The target was ribosomal protein L7Ae from Anoxynatronum.

Target sequence: MLGFAARAGKLISGETGSRIAVTKKKAKLMIMAEDAAATTQHEFMQLAERYQTPILKILTRQELGNAIGKSPRAIVVVVDPGFAIQINKRAAE

Starting nanobody, numbered sequentially along the chain: QVQLQESGGGLVQPGGSLRLSCAASGTTIRIYTMGWYRQAPGKERELVASIFSSGSTYYAESVEGRFTISRDNVKNTLYLQMNSLKPEDTAMYYCRDKFSNSWGQGTQVTVSS

Modelled complex:
């Protein structure tokens, strides 16, 4: 599902881009890697709370990068509501 | 329609323990990220702990090692085990479905000598 969202241009990845997308209220879902650094986890948990952004914590940084065709990523943001719902449901399966 | 009902609050002495429960309906706590929050008088509501669909957890630094978030996916119920309670833990405690942004009514926890 992440690969489809990436090819459709519905993801923003990386900490800088994700921070911007969340603060501009474009983020429909934040995905945080399980092995993100503790400081990154605290920053982005607080950011998600401030902007009321739904959040998942799944995959390693390596796995998340691979799923979207990029180098390891600690944070990915979904900007499309439909993809956000489907990704969240798949993570629970 | 999401409904969340907290219970298990009360008065305890410092060092004591409480277990909070949050019964959920209209949402599936296995699928969506759930959280416990607290609000002391005159302060902003703050995140205490989260549990993600994967089962991974997150704790505020002030409660890590003392509080444990868990869930029963069959009963669709979220829990917060609070140990080694301190007066600073006195607050109204709320559960939240972070996807729908729904809140419960809250349950009061008071830690006092």
């Amino acid at each position: 599902m992440l690969g489809f969202a990436a090819r459709a241009g519905k993801l923003i990845s990386g900490e800088t881009g994700s921070r911007i997308a969340v603060t501009k209220k474009k983020a429909k879902l934040m995905i945080m890697a399980e092995d993100a650094a503790a400081t990154t986890q605290h920053e982005f948990m607080q950011l998600a709370e401030r902007y009321q952004t739904p959040i998942l914590k799944i995959l390693t940084r390596q796995e998340l990068g691979n799923a979207i065709g990029k180098s390891p990523r600690a944070i990915v943001v979904v900007v499309d509501p439909g993809f956000a719902i489907q990704i969240n449901k798949r993570a629970a399966e | 329609q999401v409904q969340l009902q907290e219970s298990g609050g009360g008065l305890v002495q410092p060092g004591g323990s409480l277990r909070l429960s949050c019964a959920a309906s209209g949402t599936t706590i296995r699928i969506y990220t759930m959280g416990w929050y607290r609000q002391a008088p005159g302060k902003e509501r703050e995140l205490v702990a989260s549990i993600f669909s994967s089962g991974s957890t997150y704790y505020a630094e002030s409660v890590e090692g003392r509080f444990t978030i868990s869930r029963d996916n069959v009963k669709n119920t979220l829990y917060l085990q609070m140990n080694s309670l301190k007066p600073e833990d006195t607050a109204m405690y709320y559960c939240r479905d972070k996807f729908s942004n729904s809140w419960g009514q809250g349950t009061q926890v008071t830690v006092s000598s």

All structures and changes in binding described here came from computer predictions rather than laboratory measurements.

## Mutant 1

Changing the nanobody's threonine 33 to aspartate in CDR1 and tyrosine 58 to arginine in CDR2 was predicted to be harmful. Neither the parent sequence nor the mutant had a reliable placement on the target, so no contact could explain the difference.

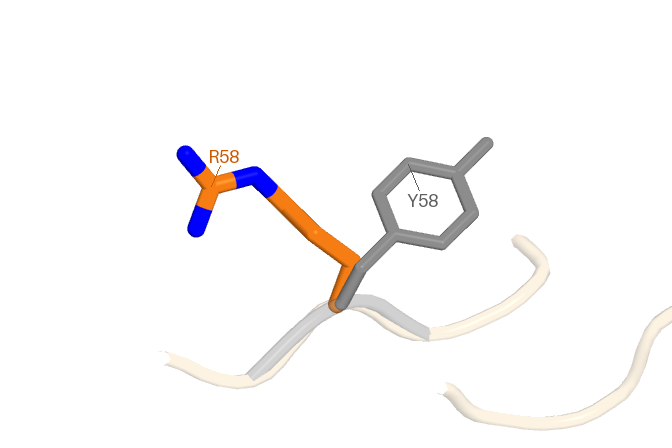
Tyrosine 58 to arginine, with no target residue near enough to draw; close-ups show old side chains in gray, new ones in orange and target residues in blue. Each close-up shows one of several predicted models, with close polar atoms joined by dashes; the text counts only contacts that most of the models share.

## Mutant 2

With serine 56 to lysine and tyrosine 58 to glycine, both in CDR2, the mutant scored below the parent sequence. It lost an aromatic ring and gained a positive charge, but its position remained uncertain.

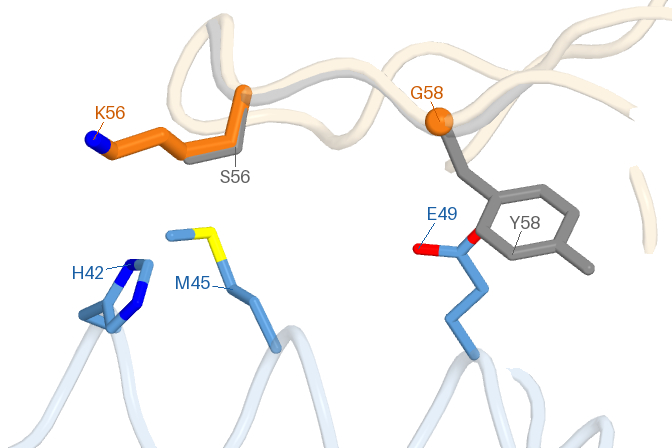
Serine 56 to lysine and tyrosine 58 to glycine, with target His42, Met45 and Glu49.

## Mutant 3

Tyrosine 59 to proline in CDR2, together with phenylalanine 99 to arginine in CDR3, was also predicted to be harmful. Proline restricts the backbone, but without a dependable complex neither mutation could be blamed.

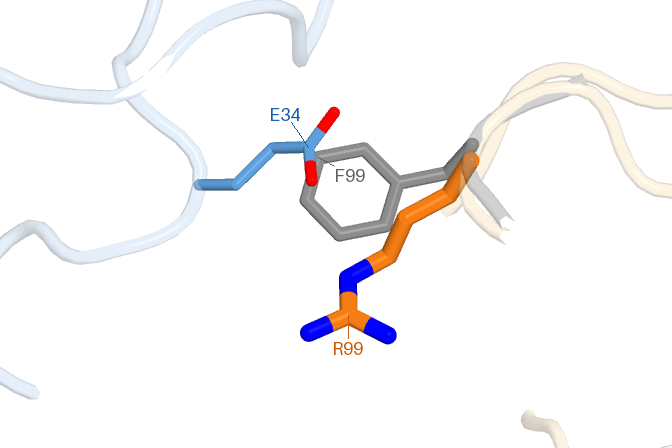
Phenylalanine 99 to arginine, with target Glu34.

## Mutant 4

Isoleucine 31 to methionine and threonine 33 to isoleucine in CDR1, plus phenylalanine 99 to tyrosine, scored below the parent sequence. Again, no trustworthy interface emerged.

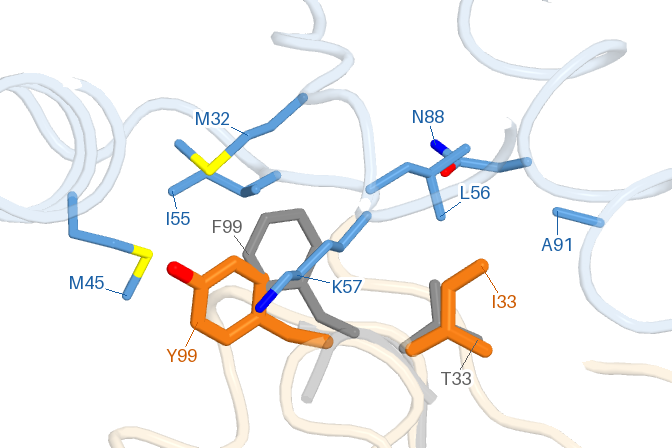
Threonine 33 to isoleucine and phenylalanine 99 to tyrosine, with target residues including Met45, Ile55 and Asn88.

## Mutant 5

Combining isoleucine 31 to threonine with phenylalanine 99 to leucine was predicted to be harmful. Both side chains became smaller, and the binding mode stayed unresolved. The starting nanobody remained the parent sequence.

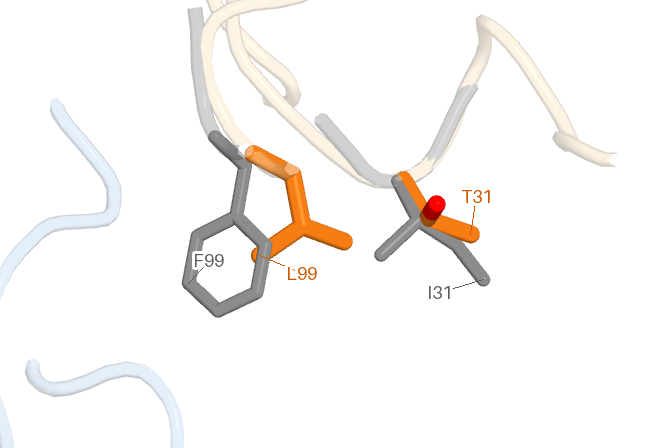
Isoleucine 31 to threonine and phenylalanine 99 to leucine, with no target residue in range.

## Mutant 6

Tyrosine 32 to aspartate in CDR1 and lysine 98 to glutamine in CDR3 scored far above the parent sequence. The nanobody now had a well-defined placement. Its Gln98 lay against target Pro54 and hydrogen-bonded to the backbone of target Ile55, in a strand, while its Asp32 made no consistent contact.

A neutral amide can both donate and accept hydrogen bonds, which suits an exposed strand edge. Gln98 was therefore the likelier contributor, although it was not tested alone. This mutant became the parent sequence.

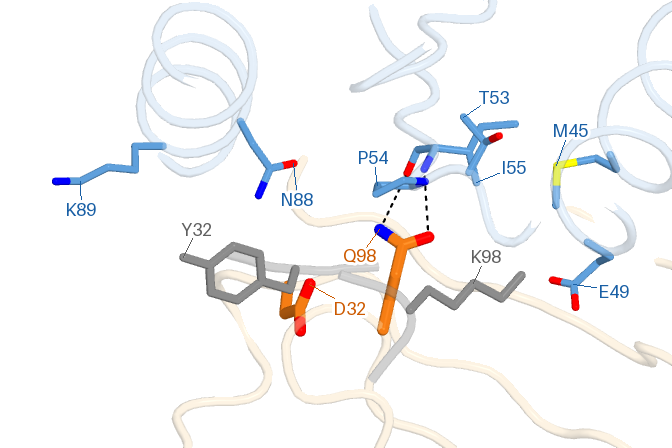
Tyrosine 32 to aspartate and lysine 98 to glutamine, with target residues including Pro54, Ile55 and Asn88.

## Mutant 7

Isoleucine 29 to phenylalanine, aspartate 32 to tyrosine and glutamine 98 to arginine were together predicted to be very harmful. Position 29 of CDR1 had no stable contact either way. Nanobody Tyr32 reached target Ala92, but neighboring Ile31 lost its hold there.

Arg98 gave up glutamine's contacts with target Pro54 and Ile55 for a salt bridge to target Glu49 and a hydrogen bond to the target's Thr53 backbone. The new charge pair apparently did not make up for the losses.

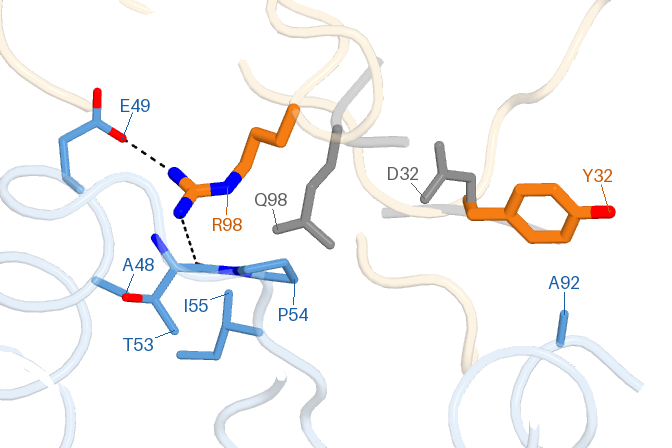
Aspartate 32 to tyrosine and glutamine 98 to arginine, with target residues including Glu49, Thr53, Ile55 and Ala92.

## Mutant 8

Threonine 33 to leucine with glutamine 98 to threonine scored far below the parent sequence. Both original residues had hydrogen-bonded to the target's Ile55 backbone, and the mutant could no longer be placed reliably. Leucine lacks a hydroxyl, and threonine may have been too short to stand in for glutamine.

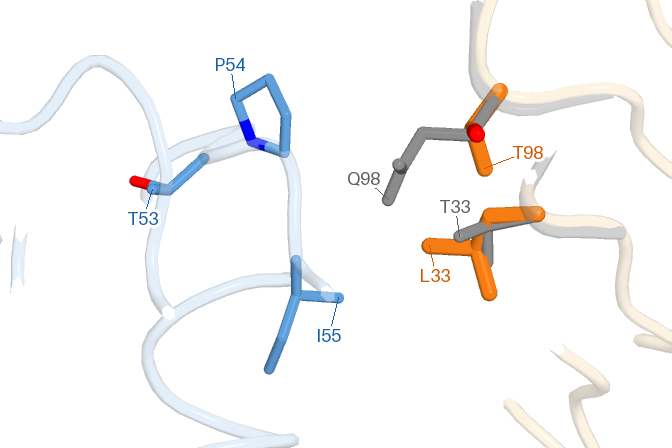
Threonine 33 to leucine and glutamine 98 to threonine, with target Thr53, Pro54 and Ile55.

## Mutant 9

Isoleucine 31 to phenylalanine, phenylalanine 52 to leucine and tyrosine 59 to threonine were predicted to be strongly harmful, leaving the complex ill-defined. Ile31 had touched target Ala92, and Tyr59 had only grazed target His42. Phe52 in CDR2, however, had covered target Met45, Ile55, Leu56 and Lys57, spanning a helix and a strand. The smaller leucine plausibly left that surface underfilled.

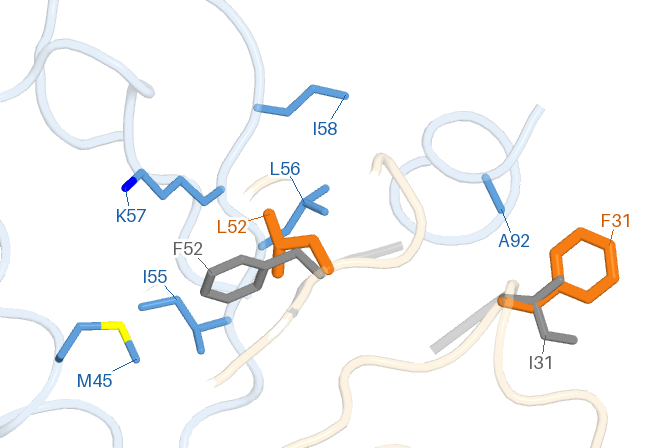
Isoleucine 31 to phenylalanine and phenylalanine 52 to leucine, with target residues including Met45, Ile55, Leu56 and Ala92.

## Mutant 10

The mutant carrying aspartate 32 to tyrosine, serine 54 to threonine and glutamine 98 to phenylalanine scored well below the parent sequence and had no settled orientation. Asp32 had lacked a regular partner, whereas Ser54 in CDR2 had hydrogen-bonded to the target's Lys57 backbone and rested against its Ile58. Threonine's extra methyl may have crowded this spot, and the Phe98 ring could not reproduce glutamine's hydrogen bond.

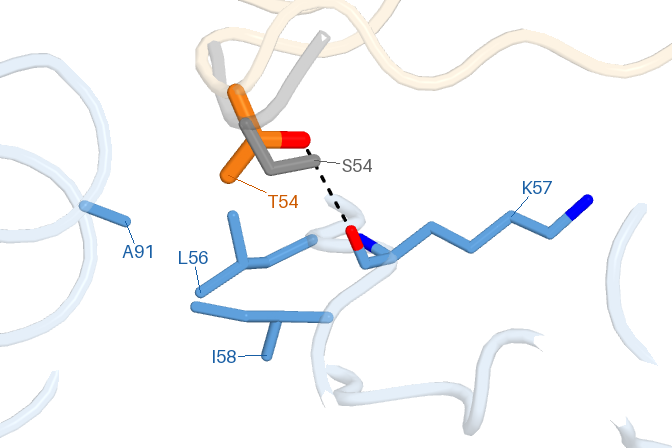
Serine 54 to threonine, with target Leu56, Lys57, Ile58 and Ala91.

## Mutant 11

Serine 53 to glycine and tyrosine 58 to leucine, both in CDR2, were predicted to be very harmful, and the placement became unreliable. Ser53 had touched target Ala92. Tyr58 had lain along the target helix bearing Gln41, His42 and Met45, hydrogen-bonding to the histidine. Leucine offered neither the flat ring nor the hydroxyl, and glycine may have loosened the loop.

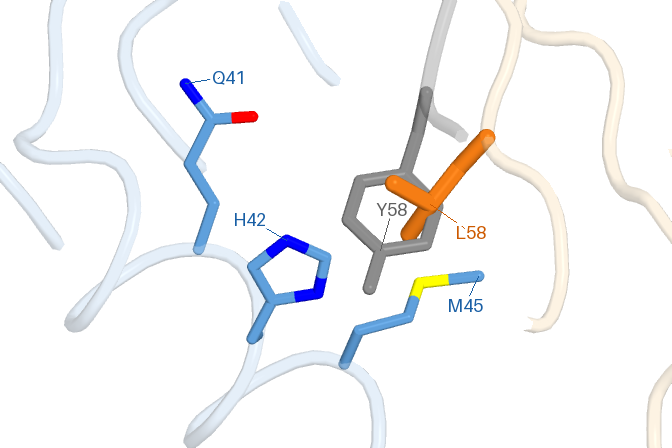
Tyrosine 58 to leucine, with target Gln41, His42 and Met45.

## Mutant 12

Serine 56 to threonine paired with tyrosine 58 to alanine scored far below the parent sequence, again without a dependable complex. Ser56 had hydrogen-bonded to target Glu34 and touched target Lys57. Since threonine kept a hydroxyl, the loss of the ring from the target helix seemed the likelier cause.

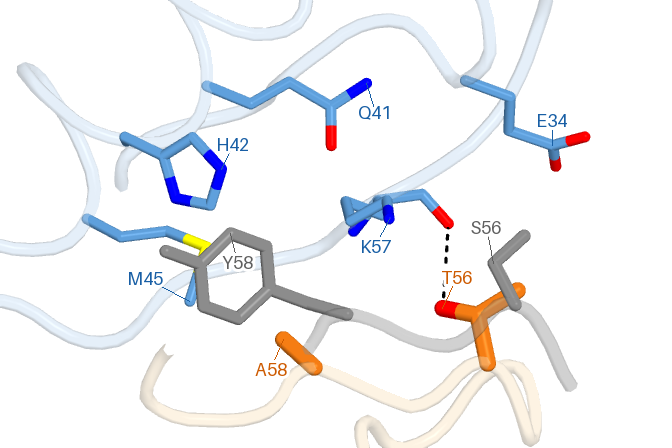
Serine 56 to threonine and tyrosine 58 to alanine, with target Glu34, Gln41, His42, Met45 and Lys57.

## Mutant 13

Isoleucine 31 to phenylalanine with serine 56 to asparagine was predicted to be helpful. Asn56 kept serine's contacts, packed against target Glu34 and added a hydrogen bond to the target's Lys57 backbone, perhaps because the amide reached farther. Phe31 still touched target Ala92, and its backbone hydrogen-bonded to target Asn88.

Elsewhere, nanobody Ser53 gained a hydrogen bond to the target's Asn88 backbone, and nanobody Phe99 met target Pro54. Credit could not be divided between the mutations, and both entered the parent sequence.

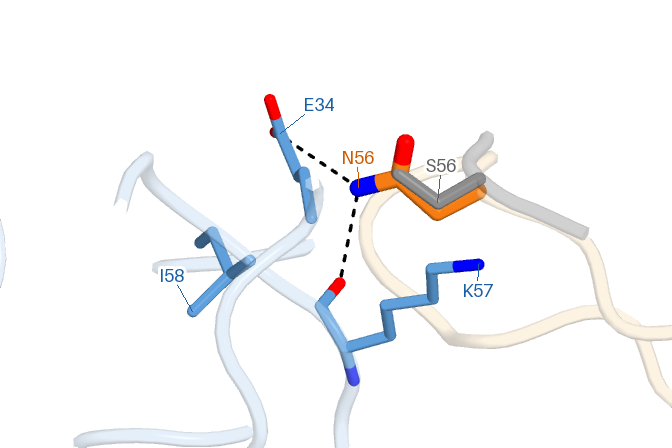
Serine 56 to asparagine, with target Glu34, Lys57 and Ile58.

## Mutant 14

Phenylalanine 31 to proline, aspartate 32 to tyrosine and serine 100 to tyrosine scored above the parent sequence. Pro31 kept the contact with target Ala92 but lost the backbone hydrogen bond to target Asn88. Unlike the aspartate, Tyr32 packed against both of these helix residues. Position 100 in CDR3 had no lasting contact before or after.

The nanobody's Leu47, Ser53 and Gln98 gained packing against target Glu49, Ala91 and Ile55, respectively. Its Ser53 lost hydrogen bonds to target Asn88, and its Asn56 lost the bond to target Glu34. Better packing may have outweighed these losses. The return of Tyr32 also suggested that Gln98 had driven the gain in mutant 6. This mutant became the parent sequence.

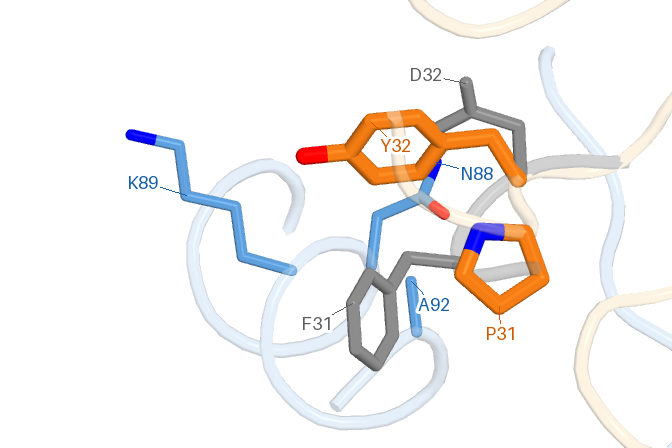
Phenylalanine 31 to proline and aspartate 32 to tyrosine, with target Asn88, Lys89 and Ala92.

## Mutant 15

Tyrosine 58 to aspartate and tyrosine 59 to lysine were predicted to be severely harmful, and no clear binding mode survived. Tyr59 had only brushed target His42, so the likelier problem was a short, charged aspartate replacing the ring that covered target Gln41, His42 and Met45.

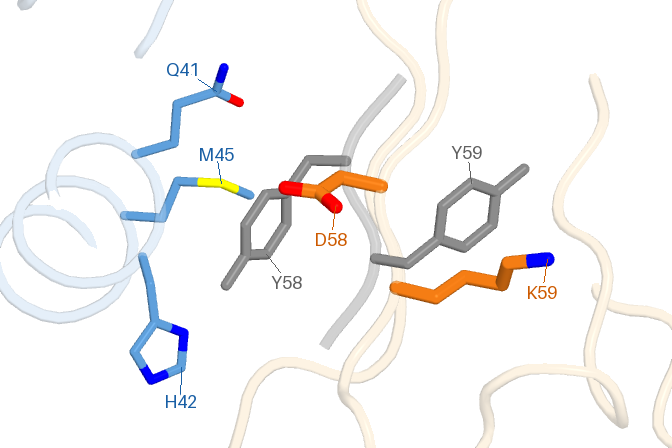
Tyrosine 58 to aspartate and tyrosine 59 to lysine, with target Gln41, His42 and Met45.

## Mutant 16

Proline 31 to isoleucine, phenylalanine 52 to tryptophan and tyrosine 58 to lysine scored far below the parent sequence, with an uncertain placement. Isoleucine had earlier touched target Ala92 just as proline did, which pointed toward CDR2. Tryptophan may have been too bulky for the site beside target Met45, and flexible lysine was probably a poor substitute for tyrosine's ring.

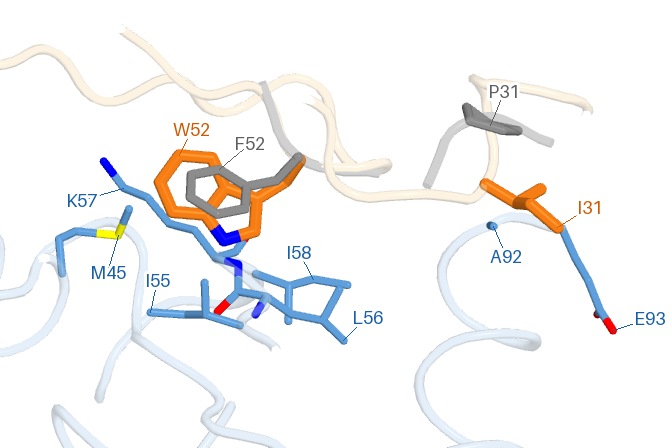
Proline 31 to isoleucine and phenylalanine 52 to tryptophan, with target residues including Met45, Ile55, Leu56 and Ala92.

## Mutant 17

Phenylalanine 52 to leucine with tyrosine 58 to arginine was predicted to be very harmful. Both rings that had flanked target Met45 were gone, which probably explained why the nanobody no longer docked convincingly.

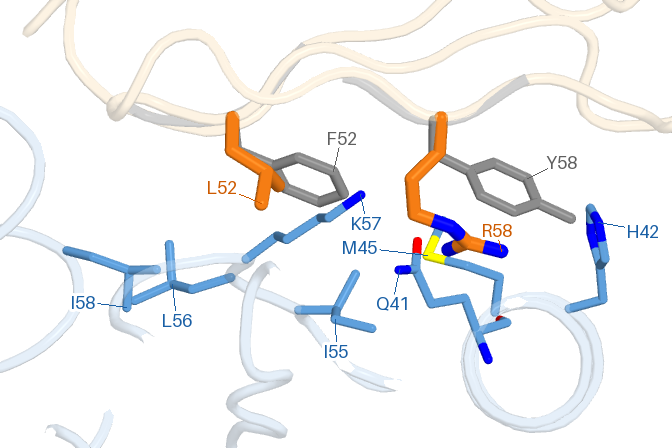
Phenylalanine 52 to leucine and tyrosine 58 to arginine, with target residues including His42, Met45, Ile55 and Lys57.

## What the predictions favored

Mutant 14 was the best design, scoring far above the starting nanobody with a confidently modelled interface. It differed from the start at Pro31, Asn56, Gln98 and Tyr100.

Final sequence: QVQLQESGGGLVQPGGSLRLSCAASGTTIRPYTMGWYRQAPGKERELVASIFSSGNTYYAESVEGRFTISRDNVKNTLYLQMNSLKPEDTAMYYCRDQFYNSWGQGTQVTVSS

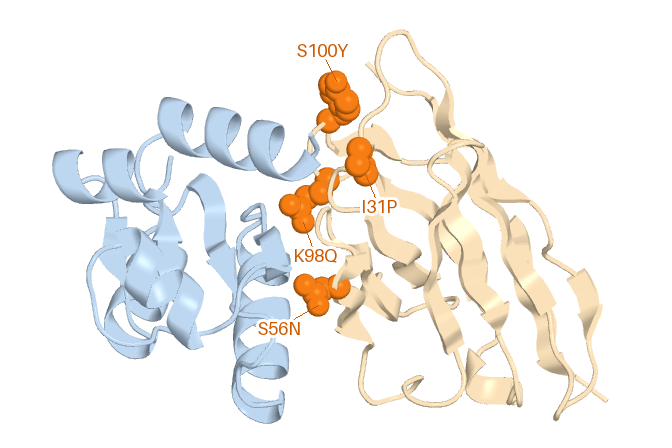
The final complex, with the target pale blue, the nanobody pale orange and side chains that differ from the start as orange spheres.

The predictions favored a binder with neutral polar side chains along the target's Ile55 to Ile58 strand: Thr33 and Gln98 bonded to the Ile55 backbone, and Ser54 and Asn56 to that of Lys57. They also favored aromatic cover around target Met45, from the binder's Phe52 and Tyr58. The binder's Pro31, Tyr32, Ser53 and Phe99 packed along the target helix from Ile85 to Ala92, while framework Tyr37 and Leu47 met target Glu49.

The changes to avoid were smaller or bulkier residues at binder position 52, small, aliphatic or charged ones at 58, and replacing Gln98, even for a salt bridge. Each had been tested only alongside other mutations, so these preferences remained inferences.